Substitutions in a nanobody against a HicB-like antitoxin

The starting design was a 126-residue nanobody, numbered sequentially here, that had no reliably modelled position on its target, a HicB-like antitoxin domain-containing protein from Megalodesulfovibrio gigas. All structures and changes in binding described here were computed, not measured.

Target: MELTIEFDREDDGRWIAEVPELPGVLVYGVTREEAEDRATALAFRVLAEQIEGGAIHSRQTKTVCFA

Starting design: QVQLVESGGGLVQAGDSLRLSCAASGRTLKRYPDGWFRQALGKEREFVAVIFSSNGNTYYTDSVKGRFTISRDNAKNTVYLQMNSLKPEDTAVYYCARDGPGYGYSYASSSEYDYWGQGTQVTVSS

Here is the predicted structure of the unmutated complex.
């Protein structure tokens, strides 16, 4: 499974990280690395919820790559 | 600041369709969700639908899935909620809302949205 982390900045300097393939994975961070870490953590929580709810099988997440 | 104005509500019969509009103006965030929420008399405000500006992804509460469609016209800065096969239980004041990125999985929580419209009444008679 390949996911994308997209980065942006608000005018006030806050970093934005979004994983567009997953529902609601859109976060702020003070630094780019913090935003990346928060988006990554949230992505795993969303994937866990999708597996438990039956929307995907665990075999679809055998390898997760963030591009 | 962002200003949101809903329109398109009204009184209809069960099985009818309505299309709500939410015109946005003012300050533009770079990435944001736009949501529809509803509040029936004596009930808490509940999530209906959301669309994300960056990729157009949409999510719905289960009770409207397959009947309601959220969409966005970027040129008009307007968000729509197409409501088909309306039921009496869909009767509520419908609110549009906009937020920015957050620290968590919260697009369905009304407390996470900073900007709200005034609401538009939808009444579905049997």
């Amino acid at each position: 499974m390949e996911l994308t982390i997209e980065f942006d900045r608000e005018d006030d300097g806050r970093w934005i990280a979004e994983v567009p393939e997953l529902p609601g994975v859109l976060v702020y961070g003070v630094t780019r690395e913090e935003a990346e870490d928060r988006a990554t953590a949230l992505a795993f929580r969303v994937l866990a919820e999708q597996i438990e709810g039956g929307a995907i099988h665990s075999r679809q997440t055998k390898t997760v790559c963030f591009a | 600041q962002v200003q949101l104005v809903e329109s398109g509500g009204g009184l209809v019969q069960a099985g009818d369709s309505l299309r709500l509009s939410c015109a946005a103006s003012g300050r533009t965030l770079k990435r944001y969700p736009d949501g529809w929420f509803r509040q029936a008399l004596g009930k808490e405000r509940e999530f209906v639908a959301v669309i994300f500006s960056s990729n157009g992804n949409t999510y719905y509460t289960d009770s409207v899935k397959g009947r309601f469609t959220i969409s966005r016209d970027n040129a008009k800065n307007t968000v729509y909620l197409q409501m088909n096969s309306l039921k009496p239980e869909d009767t509520a004041v419908y609110y549009c809302a906009r937020d920015g990125p957050g620290y968590g999985y919260s697009y369905a929580s009304s407390s996470e949205y900073d900007y709200w419209g005034q609401g538009t009444q939808v009444t579905v008679s049997s």

Substitutions are always in the binder, and each mutant was compared with the baseline, the best design up to that point.

The first mutant combined N55→M in CDR2 with P101→M in CDR3, and its predicted affinity was lower. Neither it nor the starting design docked convincingly, so contacts could not explain the difference.

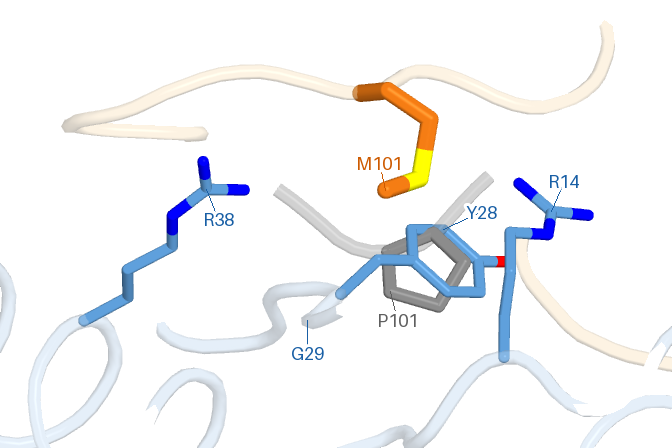
P101→M near target R14, Y28, G29 and R38, with the old binder laid onto the new pose, the old side chain gray, the new one orange and target residues blue. These views use one predicted model apiece and draw its polar contacts as dashes; the text follows the consensus of the predictions, so the two can differ.

With P33→I in CDR1 and Y103→D in CDR3, predicted affinity was much higher, and this mutant became the baseline. The binder now had a defined pose. I33 made no lasting contact, while D103 lay at the edge of target R38, L42 and R45. An acid may suit those arginines, and removing proline may have let CDR1 reshape, but the two effects could not be separated.

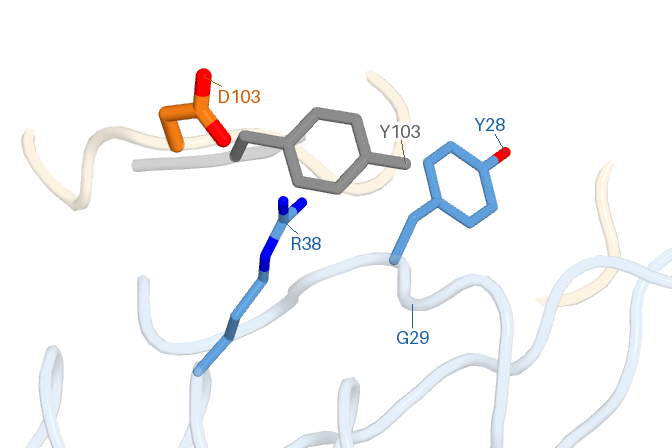
Y103→D beside target Y28, G29 and R38.

R27→L in CDR1 with G102→L in CDR3 gave much lower predicted affinity. R27 had formed a salt bridge with target D12, though close to the like charge of target R14, and G102 had hydrogen-bonded backbone to backbone with target L26. Leucine cannot make the bridge and might crowd the backbone pairing. The mutant had no dependable pose.

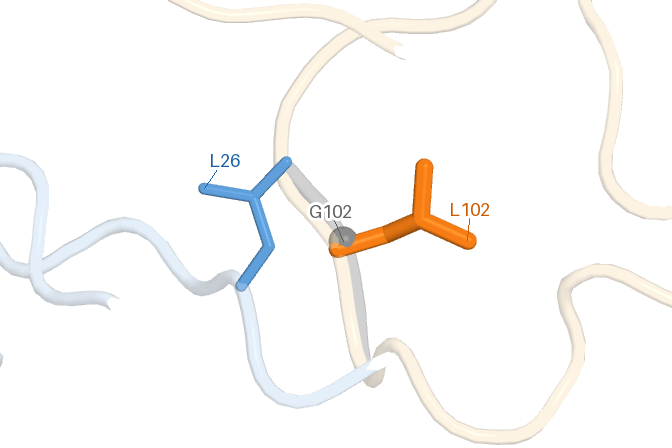
G102→L beside target L26.

For L29→S in CDR1 with Y107→T in CDR3, predicted affinity was far lower. L29 had only grazed target E10 and Y28, and serine made a hydrogen bond to E10. Binder K30 gained contacts with target D8 and R9, and I33 with target L26. However, threonine lost the tyrosine's packing against target P23, which may have outweighed those gains.

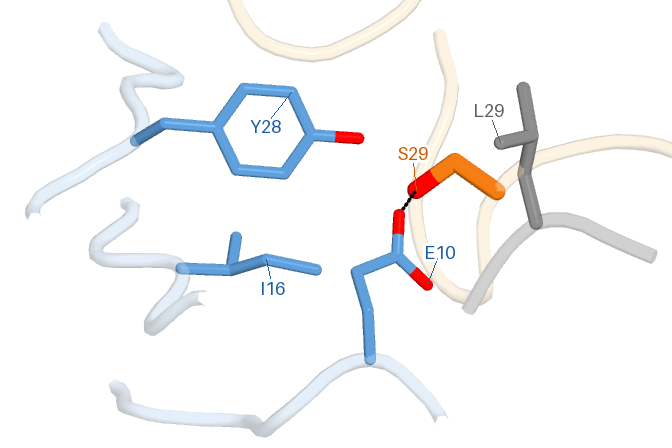
L29→S beside target E10, I16 and Y28.

S54→L in CDR2 lowered predicted affinity sharply. Serine had hydrogen-bonded to target E18, and with leucine the pose became uncertain. A small hydroxyl probably suits this carboxylate better than a bulky side chain that cannot bond to it.

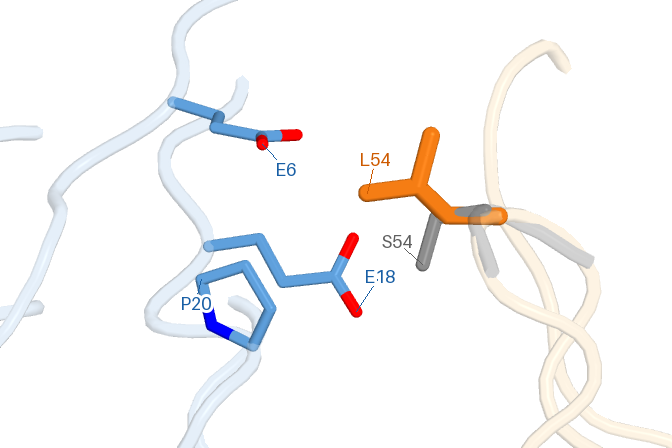
S54→L beside target E6, E18 and P20.

Pairing T28→Y in CDR1 with P101→W left predicted affinity much lower. T28 had only brushed target E10, but P101 had nestled against target I16, L26, V27 and Y28. The mutant could not be placed reliably, perhaps because tryptophan fitted that strand surface less well than the compact proline ring.

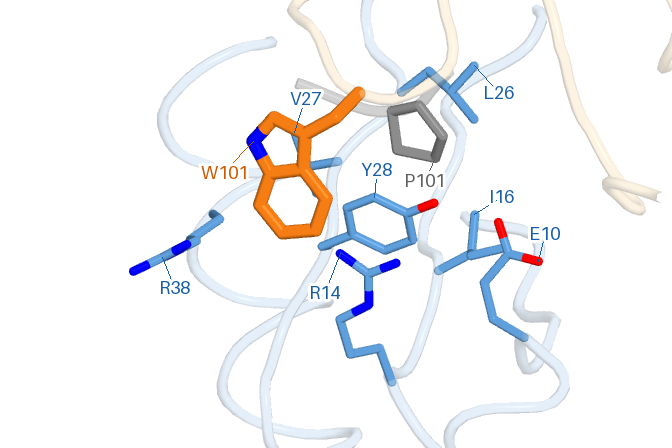
P101→W laid onto the earlier design's pose, with target E10, R14, I16, L26, V27, Y28 and R38.

With Y107→L alone, predicted affinity was far lower. The tyrosine had rested against target P23, and leucine left no settled pose. Aromatic rings stack well on proline, which may be why neither leucine nor threonine served here.

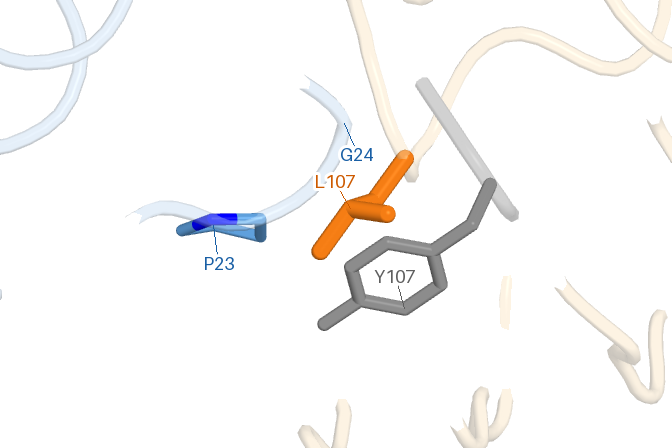
Y107→L beside target P23 and G24.

Y32→M in CDR1 with N55→S left predicted affinity essentially unchanged, and the baseline stayed. Methionine gave up a faint contact with target L26, while S55 hydrogen-bonded to target E18 where asparagine had skimmed target P20. Binder L29 packed against target E10, K30 shifted from target E10 and D11 to D8 and R9, and R31 lost its salt bridge to target E6. Gains and losses appeared to cancel.

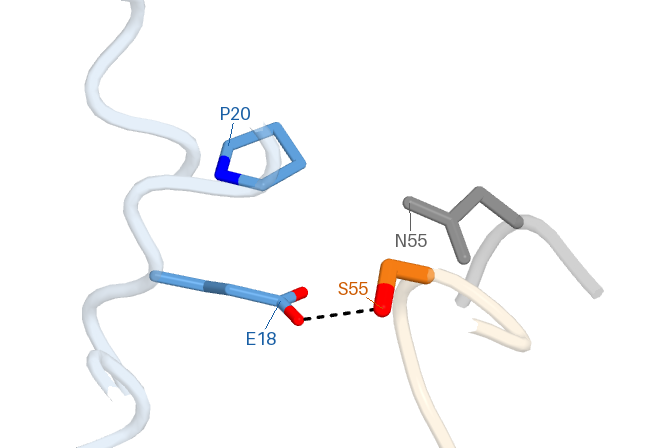
N55→S beside target E18 and P20.

G100→V in CDR3 made predicted affinity much higher and was carried forward. Glycine had lightly touched target L26, and valine just reached target Y28. Binder L29 now packed against target E10 and I33 against target L26, while Y105 left target G24. With so little direct contact, the branched valine may have worked by stiffening the loop.

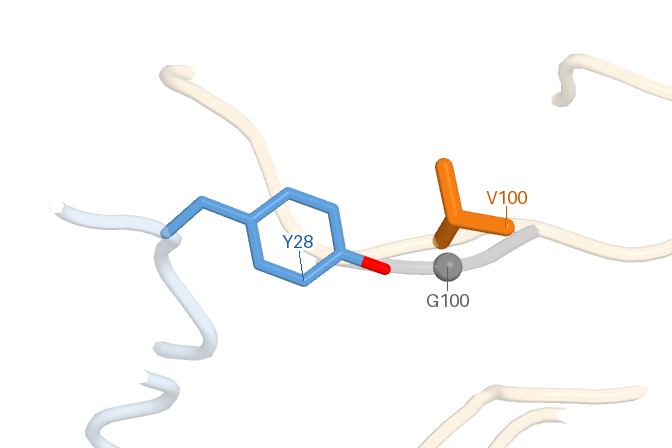
G100→V beside target Y28.

The mutant with F52→Y in CDR2 and D103→Y had much lower predicted affinity. F52 had lain against target P23 and G24, and D103 had grazed target L42. The pose became uncertain, as it had been in the earlier designs with Y103, though the hydroxyl added at 52 could also have been responsible.

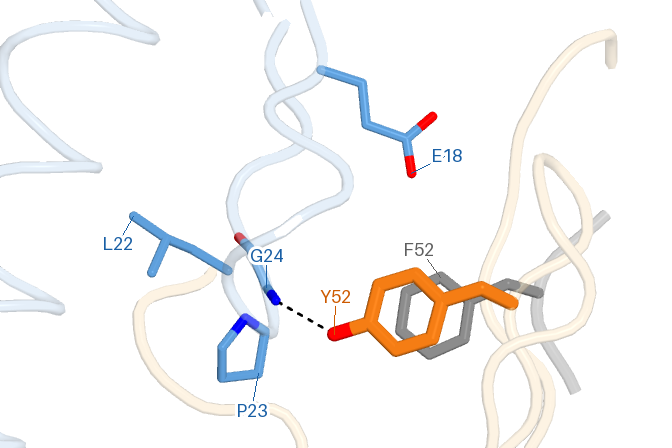
F52→Y beside target E18, L22, P23 and G24.

L29→K brought a steep fall in predicted affinity. Leucine had packed against target E10, and with lysine no clear pose remained. Complementary charge was not enough, perhaps because a long, flexible chain packs less well here.

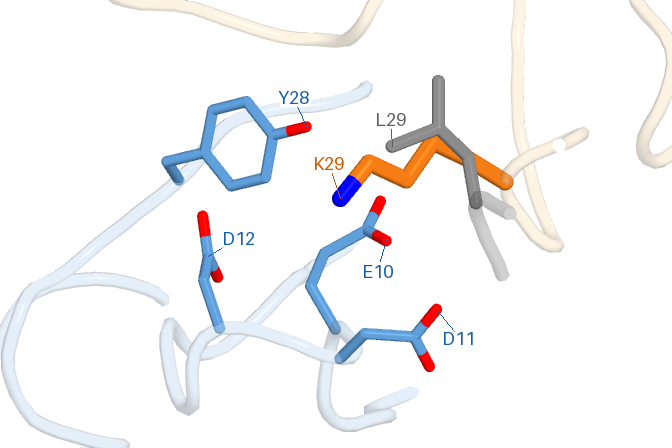
L29→K beside target E10, D11, D12 and Y28.

When S54→K was combined with G102→Y, predicted affinity was far lower. The substitutions replaced the serine bonded to target E18 and the glycine paired with the backbone of target L26, and the mutant did not dock reliably. Both sites may have little room, although the leucine result at 54 suggests that position alone could account for the drop.

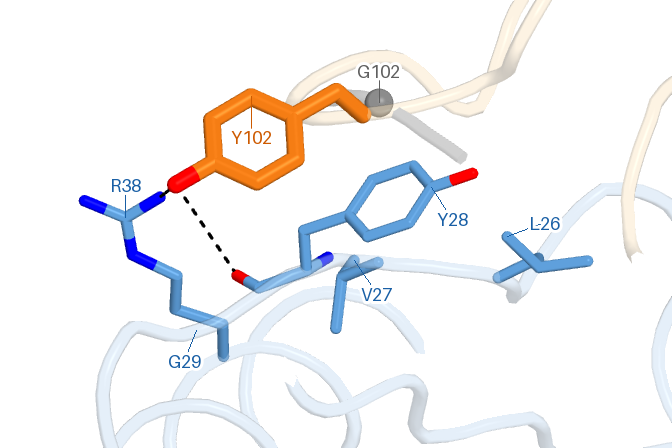
G102→Y beside target L26, V27, Y28, G29 and R38.

K30→R in CDR1 with P101→G also had much lower predicted affinity. Arginine still packed against target E10, but traded lysine's salt bridge to D11 and hydrogen bond to E10 for bonds with target D8 and R9. Glycine kept only light contact with target R14 and Y28. Binder N55, N57 and G104 gained hydrogen bonds, while R31 lost target E6 and I33 lost target L26. The new polar contacts apparently could not make up for the lost packing.

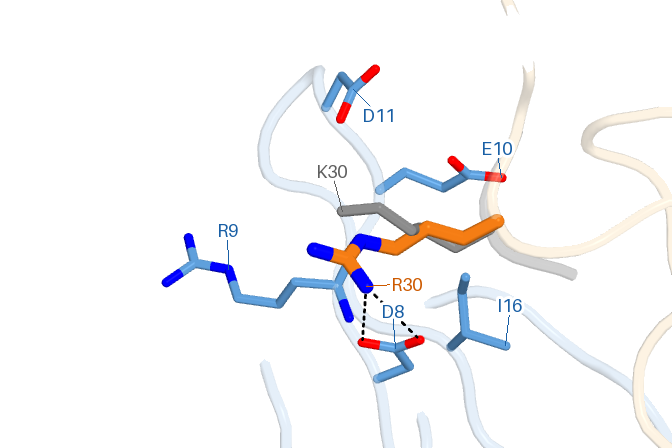
K30→R beside target D8, R9, E10, D11 and I16.

After Y32→K, predicted affinity was far lower. Both residues only skimmed target L26, and binder Y105 regained target G24, so the contacts did not explain the loss. Since methionine had been tolerated in an earlier pair, charge may have been the problem.

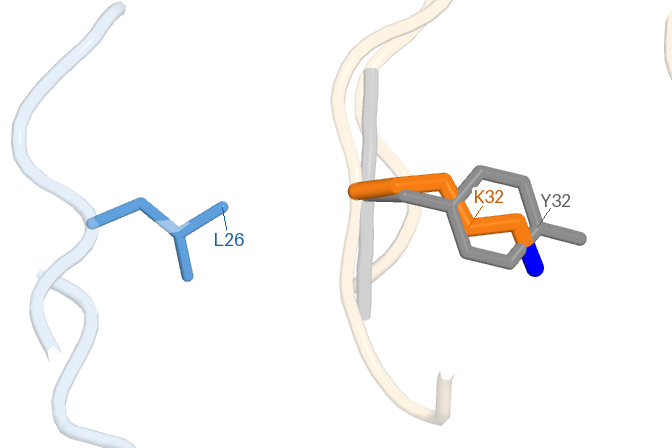
Y32→K beside target L26.

The adjacent substitutions P101→I and G102→M lowered predicted affinity greatly. Proline's packing on target I16 and L26 to Y28, and glycine's backbone bond to L26, gave way to an uncertain pose. Both replacements were hydrophobic, which suggests that this turn needs a particular shape as well as nonpolar surface.

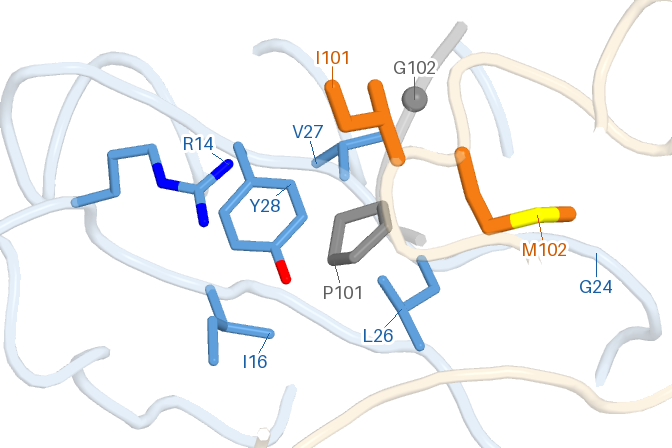
P101→I and G102→M beside target R14, I16, G24, L26, V27 and Y28.

With L29→H and D99→K in CDR3, predicted affinity was higher, and both substitutions entered the baseline. Histidine packed against target E10 as leucine had, and neither residue at 99 held a steady contact. A ring may preserve packing that serine and lysine did not, and the charge reversal at 99 may suit the acidic target, but neither was tested alone.

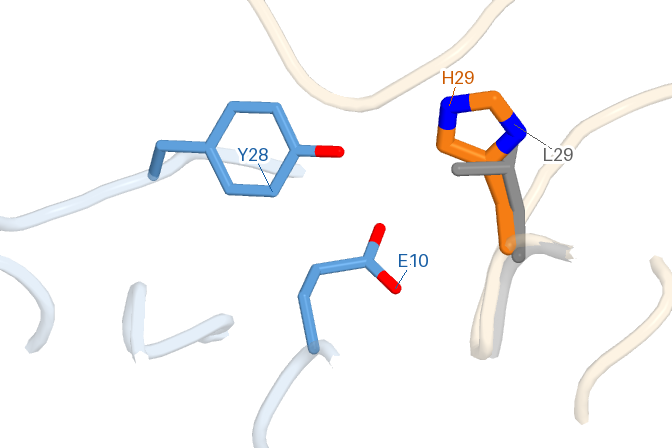
L29→H beside target E10 and Y28.

K30→Y with P101→F gave far lower predicted affinity. Lysine had bridged to target D11 and packed and hydrogen-bonded with target E10, while proline had covered target I16 and L26 to Y28. The mutant had no trustworthy pose, plausibly because it lost a useful charge and put a bulky ring at a close-fitting site.

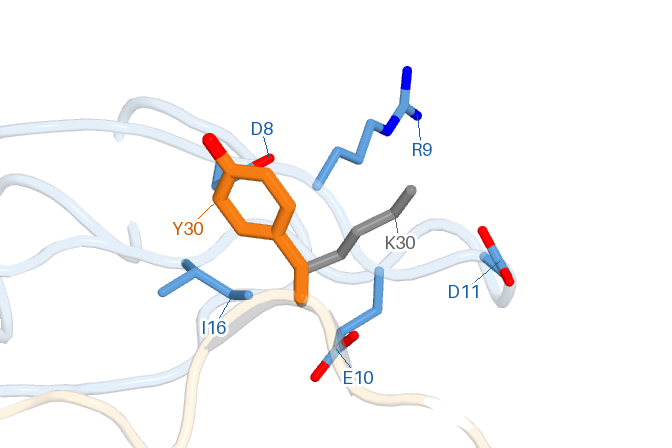
K30→Y laid onto the earlier design's pose, with target D8, R9, E10, D11 and I16.

The best design carried L29→H, P33→I, D99→K, G100→V and Y103→D. Its predicted affinity was much higher than the starting design's, and its interface was modelled with confidence.

Final design: QVQLVESGGGLVQAGDSLRLSCAASGRTHKRYIDGWFRQALGKEREFVAVIFSSNGNTYYTDSVKGRFTISRDNAKNTVYLQMNSLKPEDTAVYYCARKVPGDGYSYASSSEYDYWGQGTQVTVSS

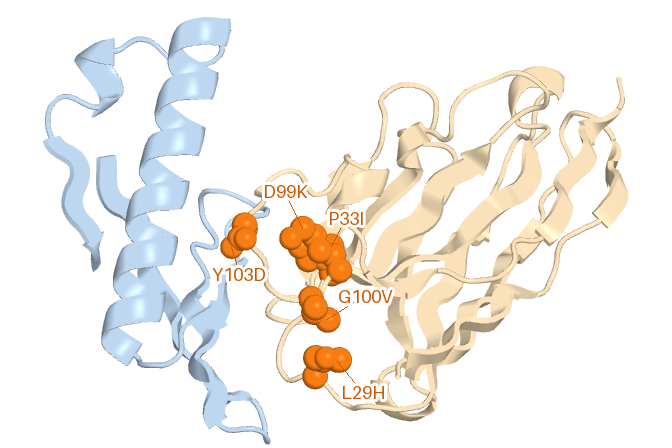
The whole final complex, with the target pale blue, the binder pale orange and side chains that differ from the start as orange spheres.

For this target, the predictions favored a basic CDR1 along the acidic strands and loop. Binder R27 paired with target D12, K30 with D11, and R31 with E6, D8 and E18, while binder H29 packed against target E10. At the strand surface around target L26, they favored binder I33 and a CDR3 turn of V100, P101 and G102, with proline supplying the packing and glycine the backbone bond. Aromatic binder residues F52, Y59 and Y107 surrounded target P23, and the small hydroxyl of S54 met target E18. Binder Y105 lay against target helix residues L42, V46 and E49, hydrogen-bonding to the last. D103 and K99 belonged to favored pairs, though their own contributions remained unknown.

The clearest things to avoid, each predicted to weaken binding on its own, were lysine at binder position 29 or 32 and leucine at 54 or 107. Every mutant that replaced P101 or G102 also fared worse, although always alongside another substitution. Overall, the predictions favored keeping these close-fitting contacts and adjusting the loop residues beside them.